The target is a DUF6194 domain-containing protein from Pseudomonadota, or possibly one domain of it. Its site spans strands and loops, with aromatic side chains alongside acidic residues and a lysine.

Target: MEMALNDIRDWIQTALQDVEVDDSTADLYFFTGNDAKFPFATIVTHDDDHDSSSQLNREGIYRLNFPTDKETFQSLFPGIRGKADLQKASFNHQASDAFFPHPIYGAMRWVSVVNPDFVWPECKTLLARAREIRELRPTSW

Starting nanobody: QVQLVESGGGLVQAGGSLRLSCAASGSDAPVLYDGWYRQAPGKQRELVAAILMFNLIKYADSVKGRFTLSRDNAKNTVYLQMNSLKPEDTAVYYCNVIADGDYWGQGTQVTVSS

A model of the two together, with the target as the first chain:
Amino acid sequence: MEMALNDIRDWIQTALQDVEVDDSTADLYFFTGNDAKFPFATIVTHDDDHDSSSQLNREGIYRLNFPTDKETFQSLFPGIRGKADLQKASFNHQASDAFFPHPIYGAMRWVSVVNPDFVWPECKTLLARAREIRELRPTSW
Amino acid sequence: QVQLVESGGGLVQAGGSLRLSCAASGSDAPVLYDGWYRQAPGKQRELVAAILMFNLIKYADSVKGRFTLSRDNAKNTVYLQMNSLKPEDTAVYYCNVIADGDYWGQGTQVTVSS
């Protein structure tokens, strides 16, 4: 039961409240209504100069990304306490249906999954929490 | 502890071009947001262009097609290329960088004469 990209988009927009979507590129960016600067989730479909470890330039491959709180991140990745542990760790950034720290933003507790399937029910819980994190701590000045 | 160095403002005739630069240094934290804002006298500060996380670039409608935002990652510098300038582009332009904190440049004046 591998999720199509549009199924994830539809779930995020219908199951979660107050979601703004930027789909002006091939990638999708999901914002709460009170934070236009930082998304609470993204779906990326291609590599770029700085983010190519998942090799997304393959047909039908995409990566879902979202922030987590500290407790959730530590539960997903036991033994990863900070940046030094991330640098020592080895994750398969190309494996589908498996969580890994975001290749670039993992030190900020962003989590990634390529083409979720069995983990999709857990992704729904994590995405709802990710939206809550942004709503409670919007980027303001 | 990010330090910002803005440059490139000045006086230019309508139809001309300017290139603004914002160089950020002093932190290992990843840059999460790079933005240019402007404020004309008596007006509220408004977004001109920004690079968000995951490299999404947004432009204000009033500058689309005329301004181009780019980043040189080796220099950690963001450039705003402003072409086809109009008198209504006259403003103080501010660089905003968000990384381990929320940082603003001192502002640089852009004046477009008719």
């Amino acid at each position: 039961m591998e999720m199509a990209l549009n199924d994830i988009r539809d779930w995020i927009q219908t199951a979660l409240q107050d979601v703004e979507v930027d789909d002006s590129t091939a990638d999708l960016y999901f914002f709460t209504g009170n934070d236009a600067k930082f998304p609470f989730a993204t779906i990326v479909t291609h590599d770029d100069d700085h983010d190519s470890s998942s090799q997304l330039n393959r047909e039908g491959i995409y990566r879902l990304n979202f922030p987590t709180d500290k407790e959730t991140f530590q539960s997903l990745f036991p033994g990863i306490r900070g940046k030094a542990d991330l640098q020592k760790a080895s994750f398969n950034h190309q494996a589908s249906d498996a969580f890994f720290p975001h290749p670039i933003y993992g030190a900020m507790r962003w989590v990634s999954v390529v083409n979720p399937d069995f983990v999709w029910p857990e992704c729904k819980t994590l995405l709802a929490r990710a939206r809550e994190i942004r709503e409670l701590r919007p980027t303001s000045w | 502890q990010v330090q910002l160095v803005e440059s490139g403002g000045g006086l230019v005739q309508a139809g001309g071009s300017l290139r603004l630069s914002c160089a950020a240094s002093g932190s290992d934290a990843p840059v999460l947001y790079d933005g240019w804002y402007r404020q004309a006298p008596g007006k509220q500060r408004e977004l001109v262009a920004a690079i968000l996380m995951f490299n999404l670039i947004k432009y204000a409608d009033s500058v689309k097609g005329r301004f181009t935002l780019s980043r040189d990652n080796a220099k950690n510098t963001v450039y705003l290329q402003m072409n086809s300038l109009k008198p209504e582009d006259t403003a103080v332009y501010y660089c905003n960088v968000i990384a381990d904190g929320d940082y603003w440049g001192q502002g640089t004046q852009v004046t477009v004469s008719s």

Numbering is sequential along each chain, without an antibody scheme. All structures and outcomes here are computed, and none is measured. Each variant mutates the incumbent, the best nanobody so far, and is compared with it.

## Variant 1

M to W at position 53, in CDR2, sends computed binding down. Methionine lies against target F38, Y105 and W110, whereas tryptophan trades F38 for Y29 and P39. The rigid ring may fit less well than a flexible chain. M53 stays.

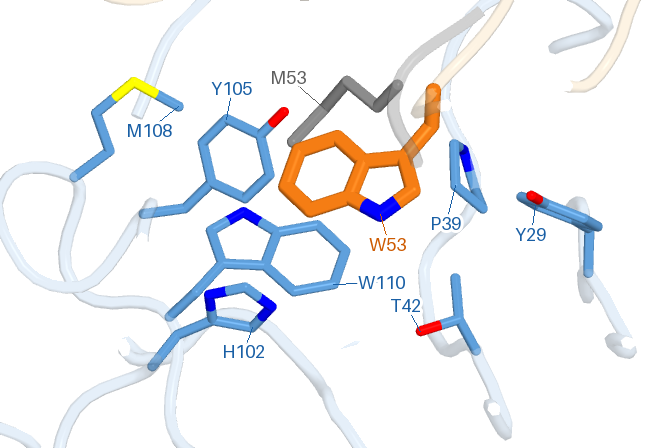
M to W at position 53 (old side chain gray, new orange), with target Y29, P39, Y105 and W110 in blue. Each close-up shows one of several predicted models, with close polar atoms joined by dashes; the text counts only contacts that most of the models share.

## Variant 2

With P to I at position 30, in CDR1, computed binding goes up. Proline only grazes target M108, while isoleucine rests on Y105, plausibly covering more of its ring. Binder F54 also gains a backbone hydrogen bond to Y105, although binder N96 loses its bond to target K37. This becomes the incumbent.

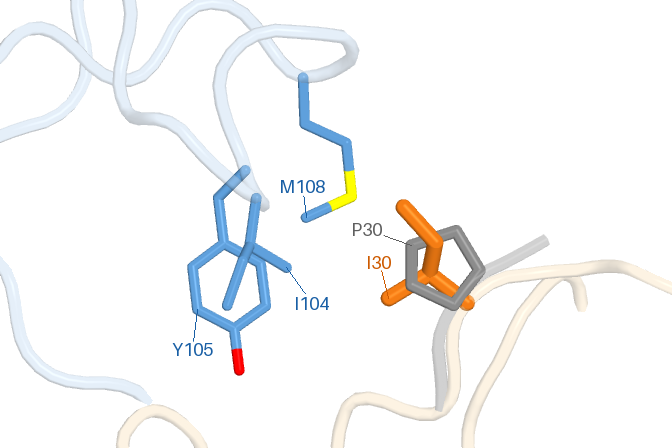
P to I at position 30, with target I104, Y105 and M108.

## Variant 3

The mutations are Y to F at position 33, M to Y at 53 and F to L at 54. Computed binding goes down sharply, with no reliable pose. In the incumbent, which stands, binder F54 nestles among target Y29, H102, Y105 and W110. Losing its ring may hurt, but no mutation is isolated.

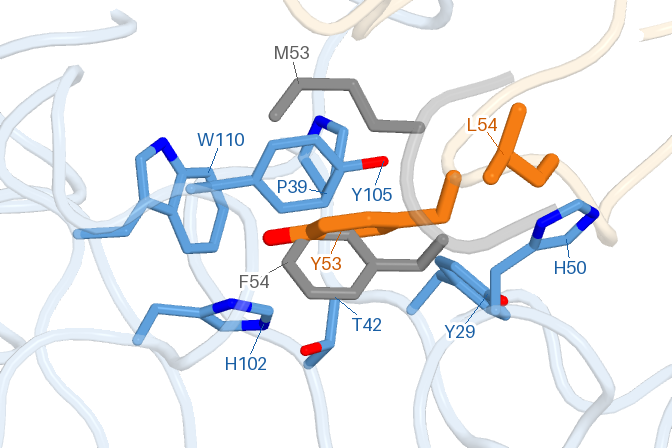
M to Y at position 53 and F to L at 54, with target Y29, Y105 and W110.

## Variant 4

Combining L to D at position 32, N to R at 55 and L to K at 56 drives computed binding far down. No dependable pose emerges, and the variant is dropped. Binder L32 had touched target Y105, M108 and W141, and binder L56 target D22, Y29 and F31. Charges may be costly on these largely nonpolar surfaces.

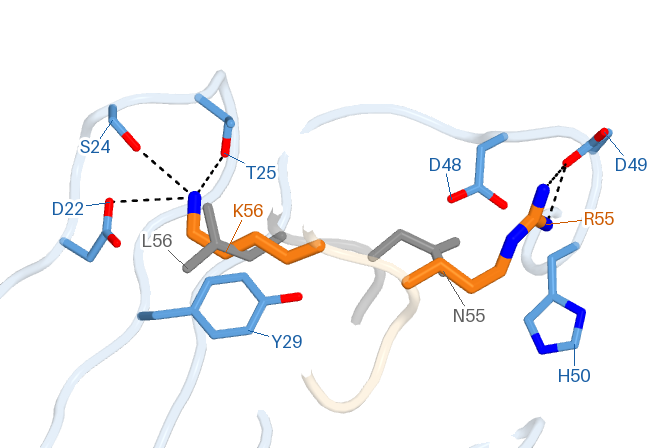
L to K at position 56 and N to R at 55, with target D22, Y29 and D48.

## Variant 5

For L to V at position 32, Y to F at 33 and K to A at 58, computed binding goes down steeply. Placement is uncertain, so the cause is unclear. Valine may fall short of target Y105, and phenylalanine removes a hydroxyl from the ring beside target K37. The incumbent holds.

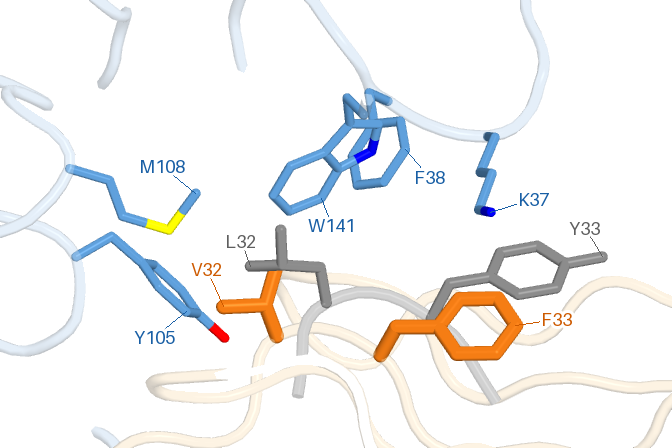
L to V at position 32 and Y to F at 33, with target K37, F38 and Y105.

## Variant 6

L to F at position 32 and L to Y at 56 take computed binding far down. Binder F32 adds target F38 to leucine's partners, and binder Y56 hydrogen-bonds to target D22 but leaves F31. Binder F54 loses its backbone bond to target Y105. These modest changes do not explain so large a drop, and the variant is set aside.

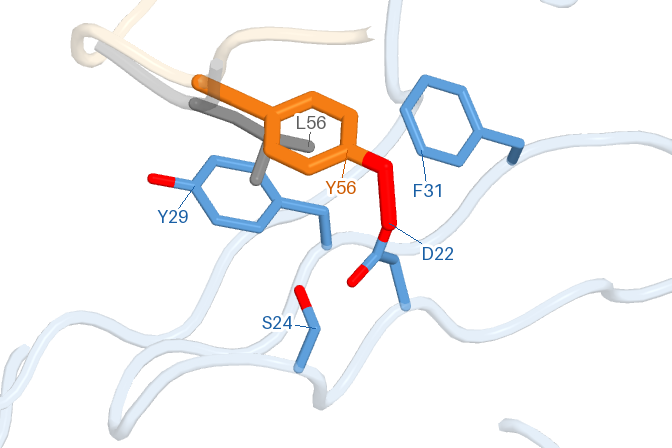
L to Y at position 56, with target D22, Y29 and F31.

## Variant 7

After L to E at position 32, Y to L at 33 and L to I at 56, computed binding goes down heavily. The model finds no convincing pose. An acid again replaces the leucine facing target Y105 and M108, a plausible but unisolated cause. Nothing carries forward.

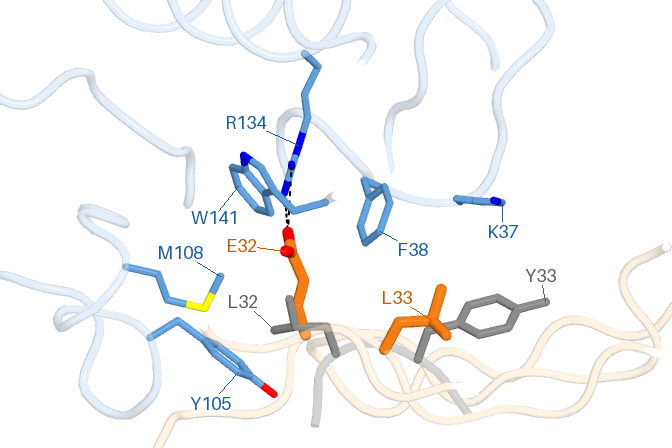
L to E at position 32 and Y to L at 33, with target F38, Y105 and M108.

## Variant 8

This variant has L to F at position 32, N to R at 55 and D to E at 102. Computed binding goes up, and the pose shifts. Binder F32 now contacts target F38, P39, Y105, W110 and W141. Where asparagine hydrogen-bonded to target D48, arginine forms salt bridges with D27, D48 and D51 and bonds to the H46 backbone, despite nearby target R63. In CDR3, glutamate reaches target K37, which the shorter aspartate did not hold.

Charge pairing and aromatic packing probably share the gain. F32 and R55 each appeared in a losing variant, so context seems to matter. All three mutations enter the incumbent.

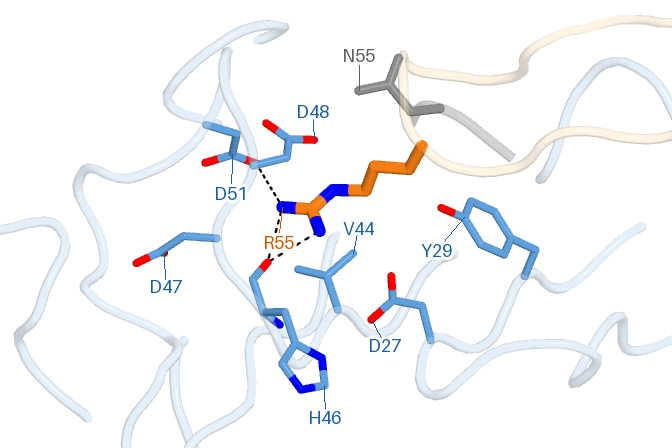
N to R at position 55, with target D27, H46, D48 and D51.

## Variant 9

L to D at position 52, R to Y at 55 and L to V at 56 push computed binding far down, leaving no trustworthy pose. Aspartate replaces a leucine that lay against target Y29, F31 and P39, and tyrosine cannot form arginine's salt bridges. Either could be costly. The incumbent remains.

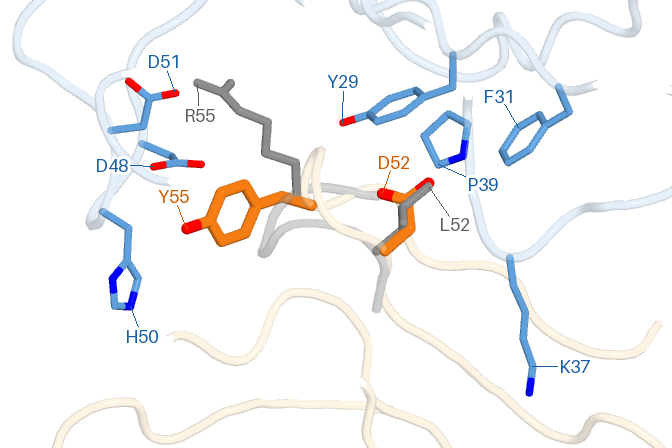
R to Y at position 55 and L to D at 52, overlaid on the earlier pose, with target F31, D48 and D51.

## Variant 10

With Y to R at position 33, L to W at 52 and R to H at 55, computed binding goes down sharply. Binder R33 merely brushes the like-charged target K37. Binder W52 bonds to the K37 backbone but leaves target Y29 and P39, and binder H55 forms no salt bridge. Packing and charge pairing both appear to suffer, and the variant is discarded.

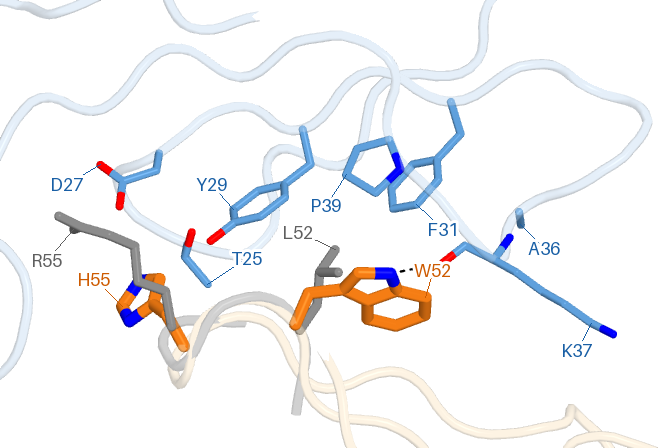
R to H at position 55 and L to W at 52, with target D27, F31 and K37.

## Variant 11

Under V to T at position 31, F to L at 32 and R to G at 55, computed binding goes down. The pose moves, and binder position 31 loses its backbone bond to target Y105. Leucine misses target P39 and W110, while glycine offers the acidic patch nothing. This suggests that F32, R55 or both matter, and they stay.

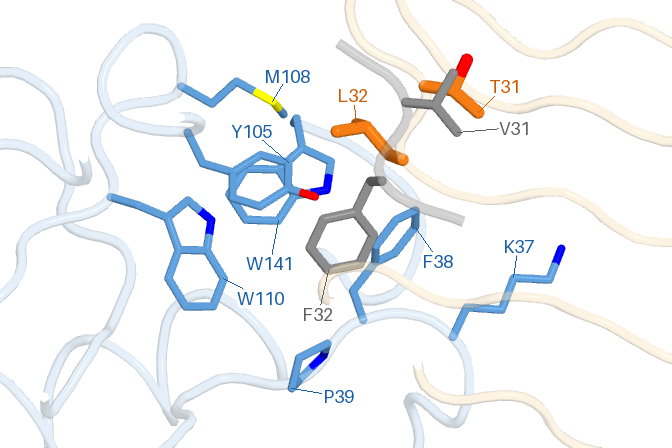
F to L at position 32 and V to T at 31, with target P39, Y105 and W110.

## Variant 12

Pairing L to F at position 52 with L to Y at 56 brings computed binding up. Binder F52 keeps target Y29 and P39 and exchanges F31 for F38 and W110. Binder Y56 picks up target F31 and hydrogen-bonds to D22, which loses its salt bridge with binder K58. The rings seem to cover the aromatic surface jointly, which may explain why Y56 fares differently than in variant 6. This is the new incumbent.

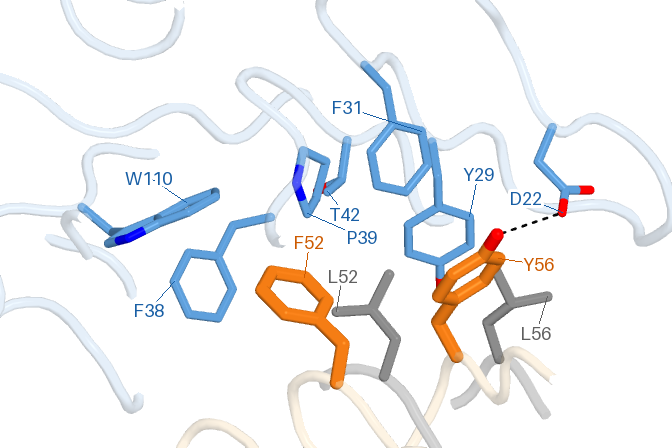
L to F at position 52 and L to Y at 56, with target D22, F31, F38 and W110.

## Variant 13

A to D at position 99, in CDR3, sends computed binding far down. Alanine only skims target W141 and aspartate only skims M108, so the contacts do not explain the loss. A99 is retained.

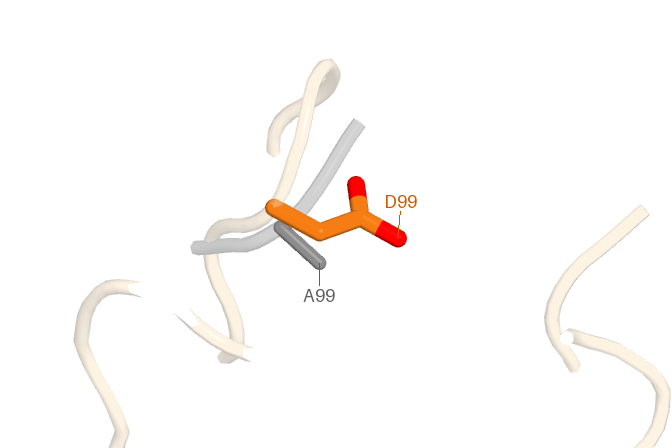
A to D at position 99, with no target residue close enough to draw.

## Variant 14

Given Y to A at position 33 and G to V at 101, computed binding goes down. Alanine gives up tyrosine's packing against target K37 and F38, and binder N96 loses its bond to K37. Position 101 remains marginal, so the missing ring is the likelier cause. The incumbent stands.

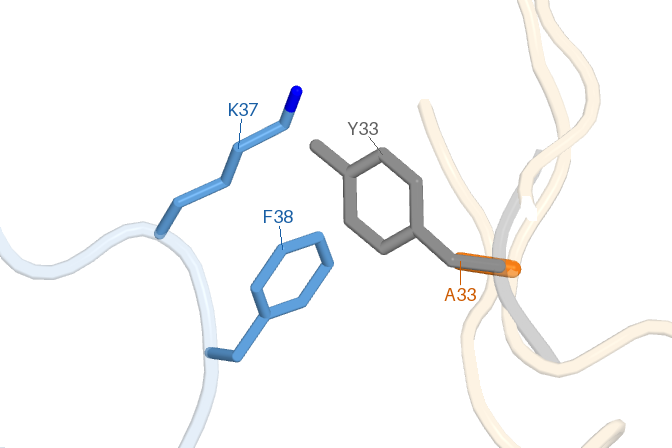
Y to A at position 33, with target K37 and F38.

## Variant 15

The mutations are I to Y at position 30, M to Y at 53 and Y to I at 56. Computed binding goes down steeply, without a credible pose. Isoleucine cannot make tyrosine's hydrogen bond to target D22, and a ring at binder position 53 again accompanies a loss, though blame cannot be assigned. None is kept.

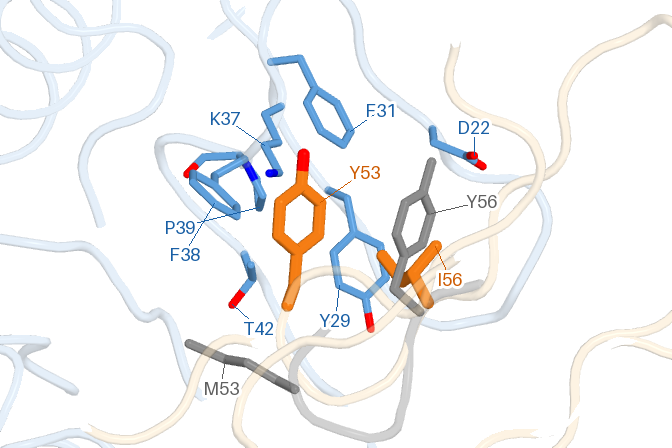
M to Y at position 53 and Y to I at 56, overlaid on the earlier pose, with target D22, Y29 and F38.

## Variant 16

A to S at position 29, I to T at 30 and G to D at 101 leave computed binding about level. Threonine, branched like isoleucine, keeps target Y105 and adds I104. Serine and aspartate sit at the fringe, near target K83 and W141 respectively, which may be why they are tolerated. The incumbent is unchanged.

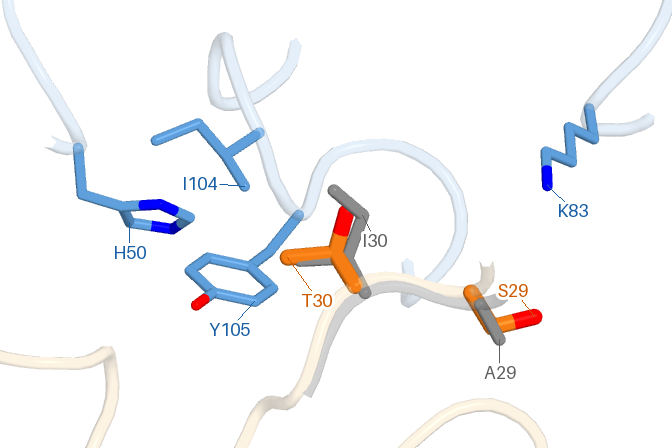
I to T at position 30 and A to S at 29, with target K83, I104 and Y105.

## What the target wants

The best design is variant 12, which carries I30, F32, F52, R55, Y56 and E102. Its computed binding is far above that of the start, and its interface is confidently predicted.

Final nanobody: QVQLVESGGGLVQAGGSLRLSCAASGSDAIVFYDGWYRQAPGKQRELVAAIFMFRYIKYADSVKGRFTLSRDNAKNTVYLQMNSLKPEDTAVYYCNVIADGEYWGQGTQVTVSS

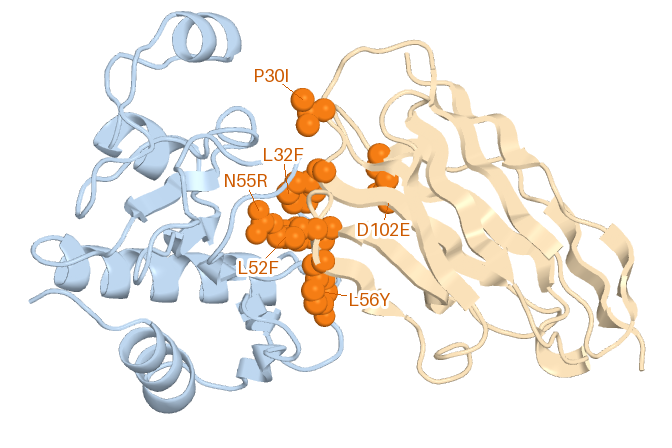
The final complex, with the target pale blue, the binder pale orange and mutated side chains as orange spheres.

The predictions favor an aromatic center, with binder F32 and F52 against target F38 and W110, binder Y33 against target K37 and F38, and binder Y56 over target Y29 and F31, its hydroxyl reaching D22. Beside target Y105, they favor a branched side chain at binder position 30 and flexible methionine at 53. Long, complementary charges complete the interface: binder R55 for target D27 and D48, and binder E102 for target K37. Most of these gains come in combinations, so individual contributions remain uncertain.

The predictions disfavor tryptophan at binder position 53 and aspartate at 99. Evidence from combined mutations also argues against acids at 32 or 52, replacing Y33, and removing R55.